Scientist: The target is a DUF3862 domain-containing protein from Pseudomonadota.

Target sequence: MGRFRKAINTIFGIAILGGISYYTYNFASAESRIRAVCAEIQQGMTTKELQAFALTHGLSSFKLKESGINYVVETKTYGRFGCKVITESGFIKESEYNFAD

Starting binder sequence: SEEEEYLYEILSEIAKKHNKIIKALIAIQIILQKNIAELAKEVEEDDDDDDKFQLKIAKIQHILLQLIIIIVPILFKKQIKNYIKRFKEQYNQ

Predicted starting complex, target first:
């Protein structure tokens, strides 16, 4: 039996366990992380500032509405965790944590 | 419309990432199956406990990878569903 094949088994083992651990950590920590992110979205921010904020925090969004409901959601947790952001006349009125079942 | 173009772009990026992940998992599956076949031949040539142990490990990894390949499309479908739900809530109110 070659040492090369033991190395292959070890590499696959690390990759599989690493992948499972990364996924589990991202989802287990997501509520706490995203609640903190949503709290940083403060009243008085413009929609342009929100767009820049989303980019730096790994969030995706649809086209932001000047007034109404907007969502910014975390891509690494597949859009399950995000913020519901209410805008009014191009400014943020409120932001709250939002989880998709 | 312009709103639907945003949705399409996001869904397209999600689909591209899913396709990359599936292709990578299939490639890993092929390499793992080849390694299992070679280990099985070495065990048939009457090698000792170390060869049997390595074969057992490789077979467990194969099962885990098969489960991952089944689960990933389910997560992808749920991701798509969640984005469409939020799009509707944002633009249908």
């Amino acid at each position: 039996m070659g040492r090369f094949r033991k190395a292959i088994n070890t590499i696959f083992g690390i990759a599989i366990l690493g992948g499972i651990s990364y996924y589990t950590y991202n989802f287990a920590s997501a509520e706490s992380r995203i609640r903190a992110v949503c709290a940083e979205i403060q009243q008085g921010m413009t929609t342009k500032e929100l767009q820049a904020f989303a980019l730096t925090h790994g969030l995706s969004s649809f086209k932001l509405k000047e007034s109404g409901i907007n969502y910014v959601v975390e891509t690494k947790t597949y859009g399950r965790f995000g913020c519901k952001v209410i805008t009014e006349s191009g400014f943020i009125k409120e932001s709250e944590y939002n989880f998709a079942d | 419309s312009e709103e639907e173009e945003y949705l399409y772009e996001i869904l397209s990026e999600i689909a591209k990432k899913h396709n990359k992940i599936i292709k990578a998992l299939i490639a890993i599956q092929i390499i793992l199956q080849k390694n299992i076949a070679e280990l099985a031949k070495e065990v048939e040539e009457d090698d000792d406990d170390d060869d049997k142990f390595q074969l057992k490990i490789a077979k467990i990894q194969h099962i885990l990878l098969q489960l991952i390949i089944i689960i990933v499309p389910i997560l992808f479908k749920k991701q798509i569903k969640n984005y469409i739900k939020r799009f509707k809530e944002q633009y249908n109110q």

Colleague: All structures and effects on binding discussed here are computed predictions rather than measurements.

Scientist: I only have budget for mutants that improve binding. Does Q29->D in the binder qualify?

Colleague: It doesn't; predicted binding is flat. Neither glutamine nor aspartate makes steady contact with the target from this spot in the binder's first helix. The starting design remains our template.

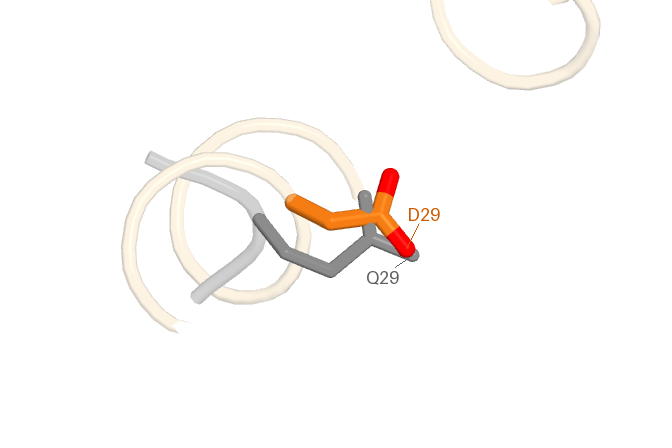
Binder substitution Q29->D, with the old side chain gray and the new one orange; target residues, blue in the close-ups, are too distant to appear here. In every panel, a dashed line is a polar contact in that particular model; the text follows the consensus of the predictions, so the two can differ.

Scientist: Do Y6->V, Q61->A and Q79->I leave the target bound more firmly?

Colleague: No, about as firmly, by prediction. Alanine gives up the hydrogen bond to target N9's backbone and the packing against target F12 and I16. Valine keeps target F62 but loses K63. Isoleucine still rests on target Y78, now joined by binder K17, F76 and Y83, which may offset the losses.

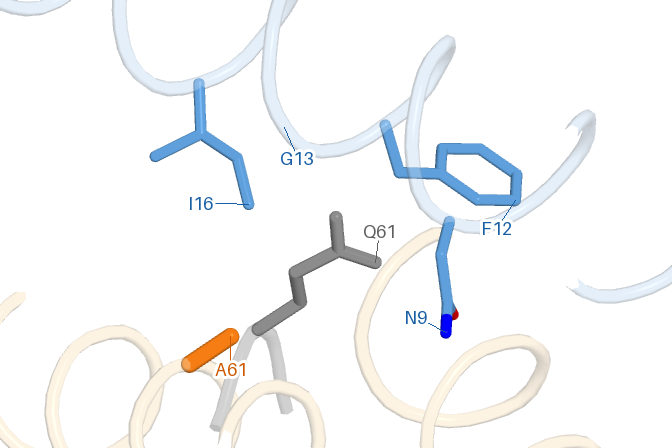
Binder Q61->A beside target N9, F12, G13 and I16.

Scientist: Does the mutant with L7->V, N35->D and Q79->W outperform the template?

Colleague: No, it is predicted to underperform. The shorter valine no longer reaches target F62, and binder I10 loses that ring too. Aspartate trades a hydrogen bond to target N9 for a salt bridge with R5, while tryptophan adds a bond to target Y78's backbone. Lost hydrophobic packing may outweigh these polar gains.

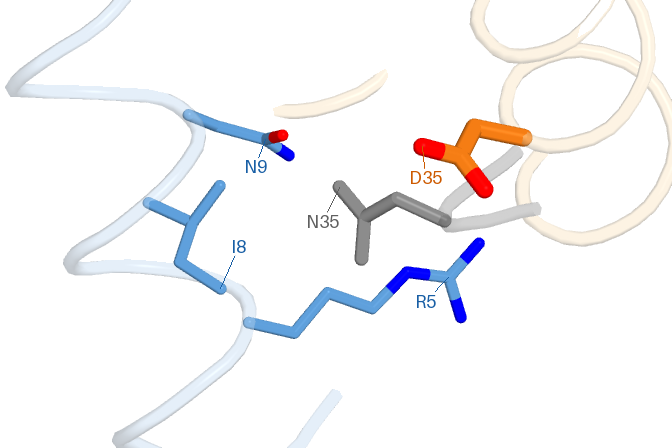
Binder N35->D with target R5, I8 and N9.

Scientist: Does I68->P qualify as an improvement?

Colleague: It doesn't; computed binding is about level. This isoleucine in the binder's second helix only grazes target I16, and proline has no steady contact. A few other contacts go, including binder L75 against target Y23, with little apparent cost despite proline's tendency to disturb helices.

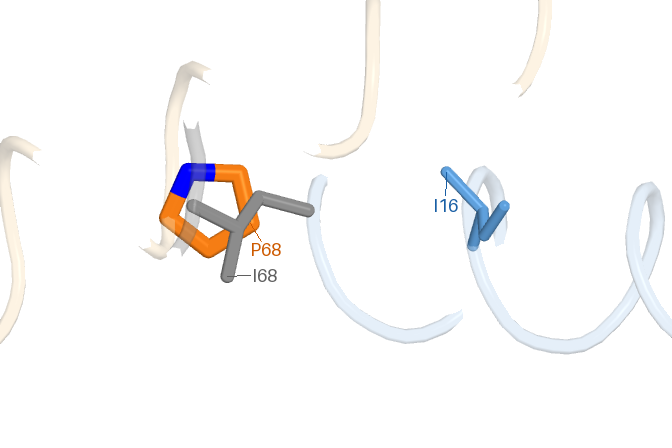
Binder I68->P near target I16.

Scientist: I'm curious whether E2->R, L75->A and Y91->M give a firmer hold.

Colleague: No, the modelled hold is much the same. Binder position 2 loses only a glancing touch on target K63, and alanine cannot reach target Y23. Near the binder's end, Y91 packs against target F62 and K65 and bonds to K63's backbone, whereas methionine merely brushes K65. Those contacts seem dispensable here.

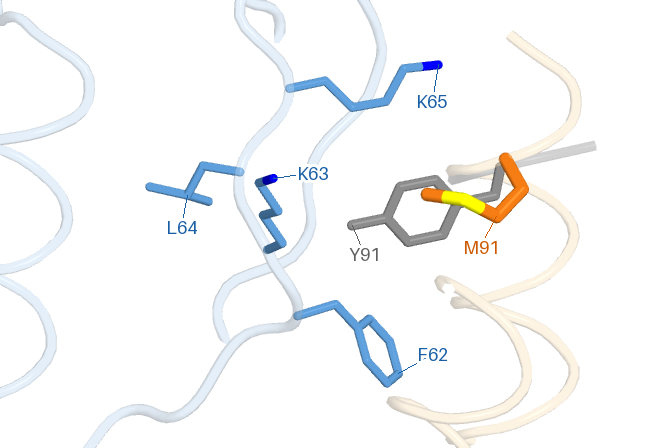
Binder Y91->M beside target F62, K63, L64 and K65.

Scientist: Does combining E42->A, A58->R and F87->I beat the template?

Colleague: No, it is predicted to do far worse, with no reliable bound arrangement. In the template, binder E42 forms a salt bridge with target R5, binder A58 lies just against target N9, and binder F87 meets target F62. Lost charge pairing, crowding or poorer aromatic packing could each contribute, but their effects cannot be separated.

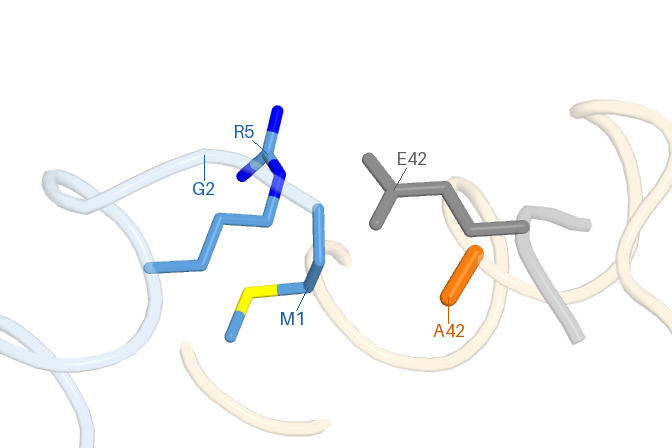
Binder E42->A, with the mutant laid onto the template's pose, near target M1, G2 and R5.

Scientist: Is D50->N with R86->K worth my budget?

Colleague: It isn't; expected binding is flat. Binder D50 only skims target K6, and asparagine makes no steady contact. Binder R86 lies against target Y71 and V73 and bonds to the backbones of G79, R80 and N98. Lysine keeps just the Y71 packing and a bond to N98's side chain, suggesting those backbone bonds add little.

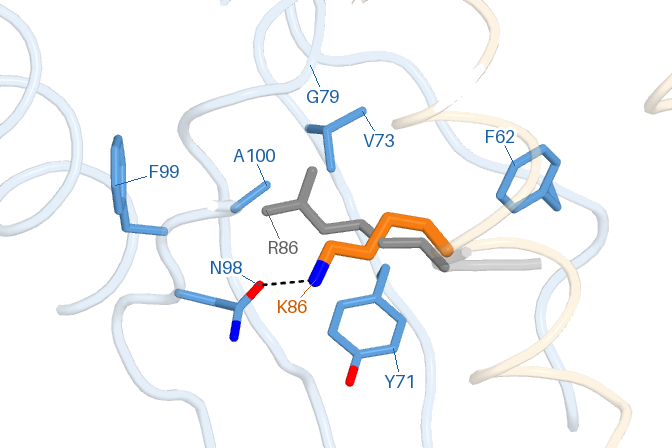
Binder R86->K among target Y71, V73, G79, N98 and A100.

Scientist: Is the target held more firmly with L7->F, R86->F and Q90->K?

Colleague: No, far less firmly in the prediction, which cannot place the binder with confidence. Binder L7 ordinarily touches target F62, while binder R86 and Q90 supply hydrogen bonds. The glutamine bonds to target N70 and K65 and the backbones of K63 and Y71. Lysine could disrupt that network and repel the target's lysines, though no single substitution can be blamed.

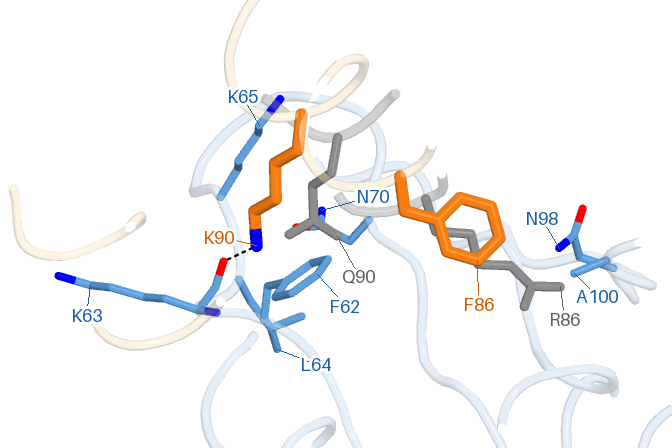
Binder R86->F and Q90->K with target F62, K63, K65, N70, N98 and A100.

Scientist: Does the K78->M, Q79->E and N82->F mutant outperform the template?

Colleague: Yes, it is predicted to outperform. In the second helix, binder K78 puts a positive charge near target R80; neutral methionine only brushes that arginine. Binder F82 extends asparagine's contact with target A100 to G79 and R80, and binder E79 keeps the packing on target Y78. Less repulsion and broader packing plausibly help together. All three substitutions enter the template.

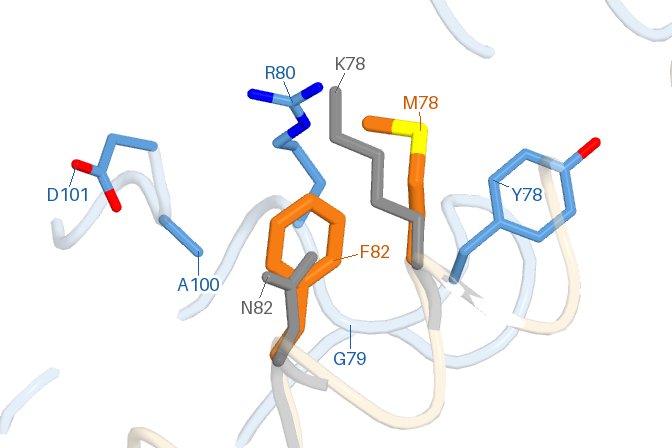
Binder N82->F and K78->M beside target Y78, G79, R80, A100 and D101.

Scientist: Do Q54->E, A58->I and E89->D make the cut?

Colleague: They don't; predicted binding hardly moves. Glutamate exchanges hydrogen bonds with target N9 for a salt bridge to R5. Isoleucine settles against target N9 as binder I57 loses it, and aspartate preserves both the hydrogen bond and the packing with target Y71. It looks like an even trade.

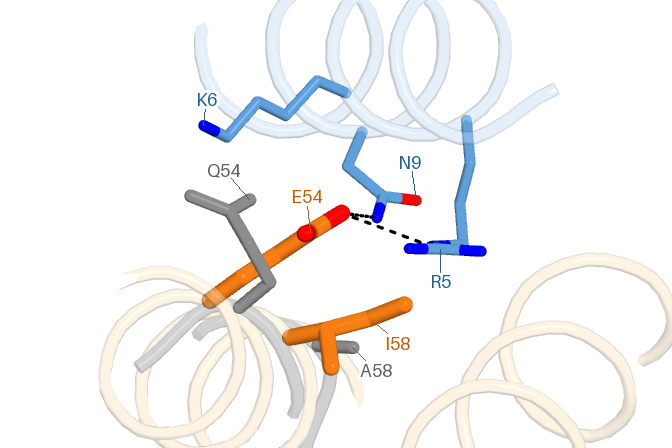
Binder Q54->E and A58->I with target R5, K6 and N9.

Scientist: Would Q61->N, E79->I and E89->L tighten the hold?

Colleague: No, the computed hold is weaker. Asparagine retains glutamine's contacts with target N9, F12 and I16, and isoleucine still meets target Y78. Leucine packs against target Y71 but cannot hydrogen-bond to it. That missing bond, or removing two negative charges near a target rich in basic side chains, may explain the decline.

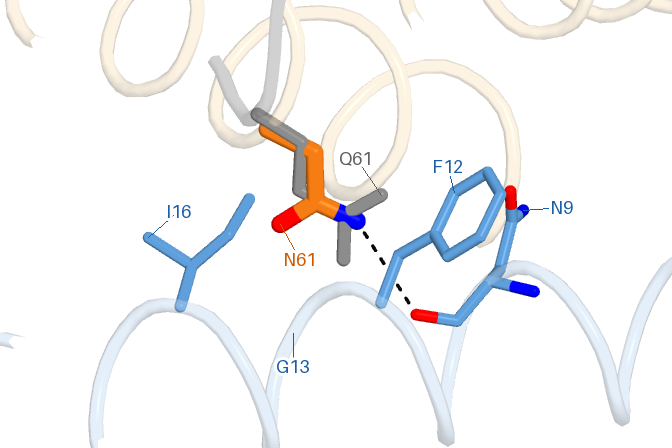
Binder Q61->N beside target N9, F12, G13 and I16.

Scientist: Does E2->Q with R86->H bind better than the template?

Colleague: No, they are predicted to perform alike. Glutamine gives up the salt bridge that binder E2 makes with target K63 in this template. Histidine stays against target Y71 and V73, loses A100, and keeps only the hydrogen bond to G79's backbone. Again, arginine's full network seems unnecessary.

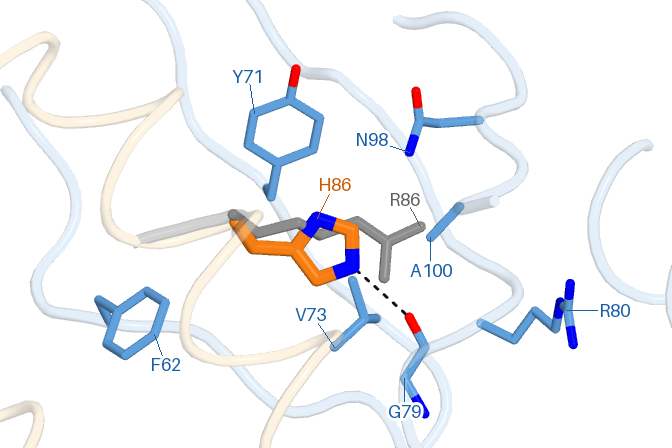
Binder R86->H among target Y71, V73, G79, R80, N98 and A100.

Scientist: Does I28->F with R86->F earn a place in my budget?

Colleague: It does; predicted binding goes up. In the first helix, binder F28 reaches target I16 as well as F12. Binder F86 sheds all of arginine's hydrogen bonds but still covers target Y71, V73 and A100. Both patches are largely nonpolar, which probably suits the rings, though either substitution could supply the gain. Both join the template. R86->F is therefore tolerated here, which points suspicion for its earlier poor showing toward L7->F or Q90->K.

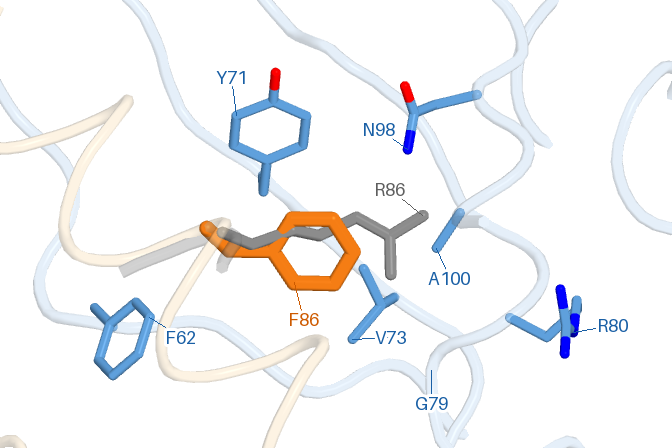
Binder R86->F among target F62, Y71, V73, G79, R80, N98 and A100.

Scientist: I wonder whether L32->V leaves the target more firmly bound.

Colleague: No, just as firmly, as modelled. Leucine in the first helix lightly touches target F12 and I16, while valine packs against F12 alone. Either hydrophobic side chain seems adequate at the edge of this patch, and the template keeps leucine.

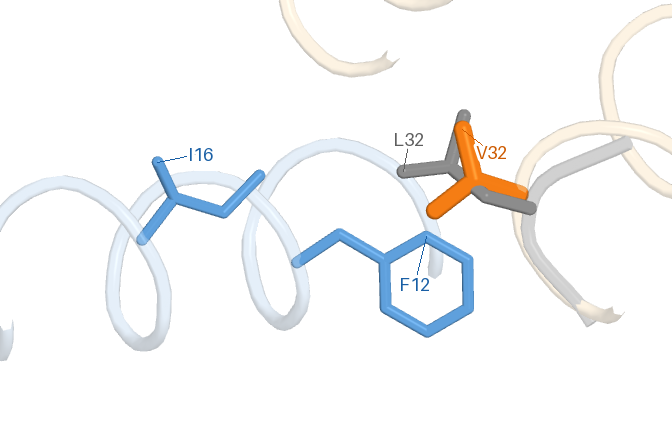
Binder L32->V next to target F12 and I16.

Scientist: Does L39->A outperform the template?

Colleague: Yes, it outperforms in the prediction. Alanine, like leucine, rests against target R5. Around it, binder N35 gains a hydrogen bond to that arginine and binder Q54 packs against it, although binder E38 loses its packing there. Binder L32 also regains target F12. The smaller side chain may let the arginine settle among its polar partners. This substitution is carried forward.

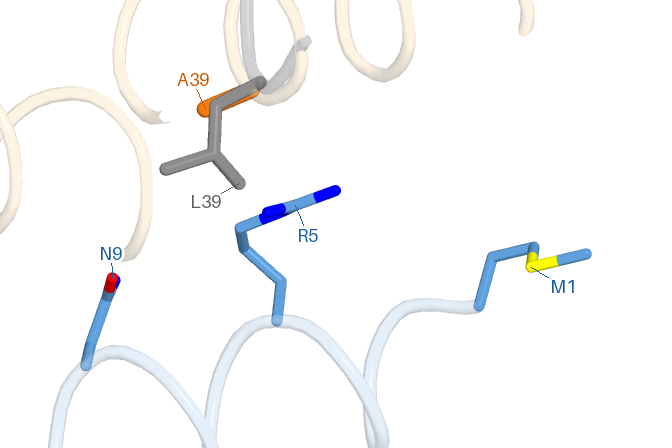
Binder L39->A with target M1, R5 and N9.

Scientist: Do I10->Y, E79->P and E89->P qualify?

Colleague: They don't; predicted binding falls sharply, and the binder shifts on the target. Tyrosine keeps target F62 and adds V73 and G79, but the prolines lose the glutamates' contacts with target Y78 and Y71. Binder E2 and Y6 also let go of target K63, and binder L7 of target F62. Two prolines may distort the second helix, though the bulkier tyrosine could also drive the shift.

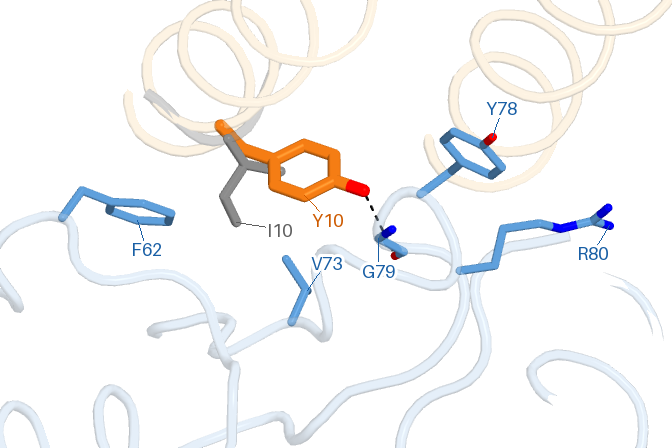
Binder I10->Y, with the old binder laid onto the new pose, near target F62, V73, Y78, G79 and R80.

Scientist: Does Y6->F give a firmer grip?

Colleague: No, the expected grip is about the same. Without its hydroxyl, this first-helix ring packs against target F62 instead of K63, apparently swapping one contact for a comparable one. The template keeps tyrosine.

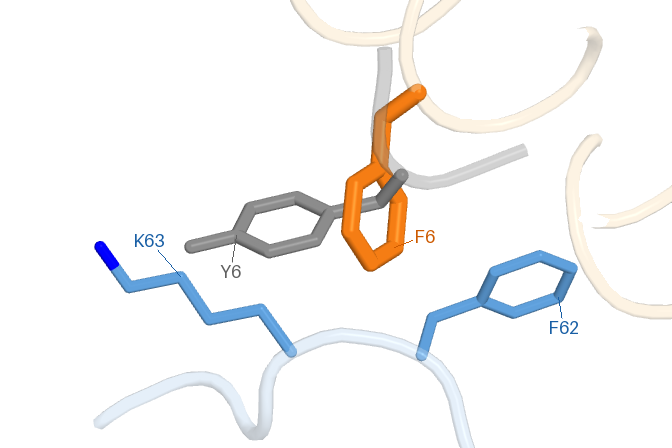
Binder Y6->F beside target F62 and K63.

Scientist: Does Y6->F together with Q61->E and E89->L outdo the template?

Colleague: No, it is predicted to fall far short, and no dependable pose emerges. Y6->F alone is neutral, which points toward the other two or the combination. Glutamate puts a charge beside target F12 and I16 and cannot donate glutamine's hydrogen bond to N9's backbone. Leucine cannot bond to target Y71. Without a trustworthy pose, these remain inferences.

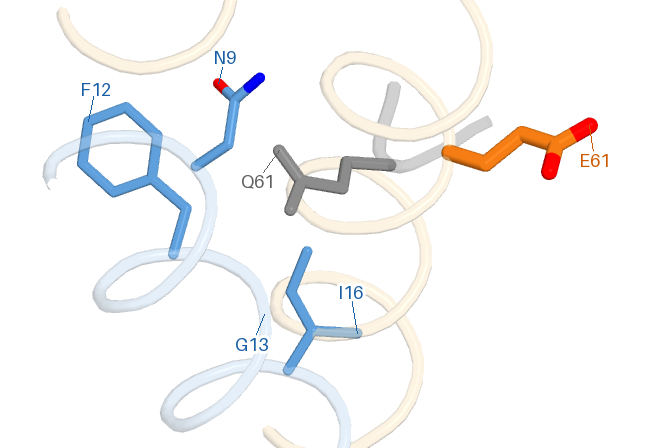
Binder Q61->E, with the mutant laid onto the template's pose, beside target N9, F12, G13 and I16.

Scientist: Which design is best overall?

Colleague: The template carrying I28->F, L39->A, K78->M, Q79->E, N82->F and R86->F. It is predicted to bind far better than the starting design, with a confidently modelled interface.

Final binder sequence: SEEEEYLYEILSEIAKKHNKIIKALIAFQIILQKNIAEAAKEVEEDDDDDDKFQLKIAKIQHILLQLIIIIVPILFKMEIKFYIKFFKEQYNQ

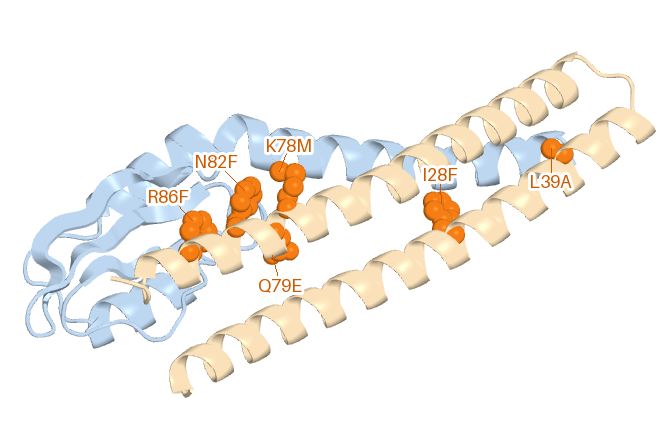
The whole final complex, with the target pale blue, the binder pale orange and side chains that differ from the start as orange spheres.

Scientist: What does this target want from a binder?

Colleague: The predictions favor hydrophobic cover over two regions, with polar partners around the edges. On the target's first helix, F12, I16 and I20 take nonpolar side chains from binder F28, I31, L32, L64 and I68. Target R5 pairs with acidic binder E38 and E42, helped by a small residue at binder position 39, the only gain traced to a single substitution. Neutral amides at binder N35, Q54 and Q61 hydrogen-bond to target N9.

In the second region, target F62 gathers binder L7, I10, Y83 and F87. Aromatic rings at binder positions 82 and 86 cover the surface around target Y71, V73, R80 and A100, with a neutral residue at binder position 78 and glutamate at 79, although these gains come from grouped substitutions. Binder E89 and Q90 supply hydrogen bonds around target Y71. Aspartate also serves at 89, while every mutant with leucine or proline there fares worse.

The predictions argue against a positive charge at binder position 78, a charge at 61 or 90, paired prolines in the second helix, and thinning the packing from positions 7 and 87. They also disfavor removing binder E42 alongside placing arginine at 58. Each warning rests on combined substitutions, so each is tentative. Extra hydrogen bonds are no guarantee of better predicted binding: the best design gives up all of binder R86's side-chain bonds and keeps its packing.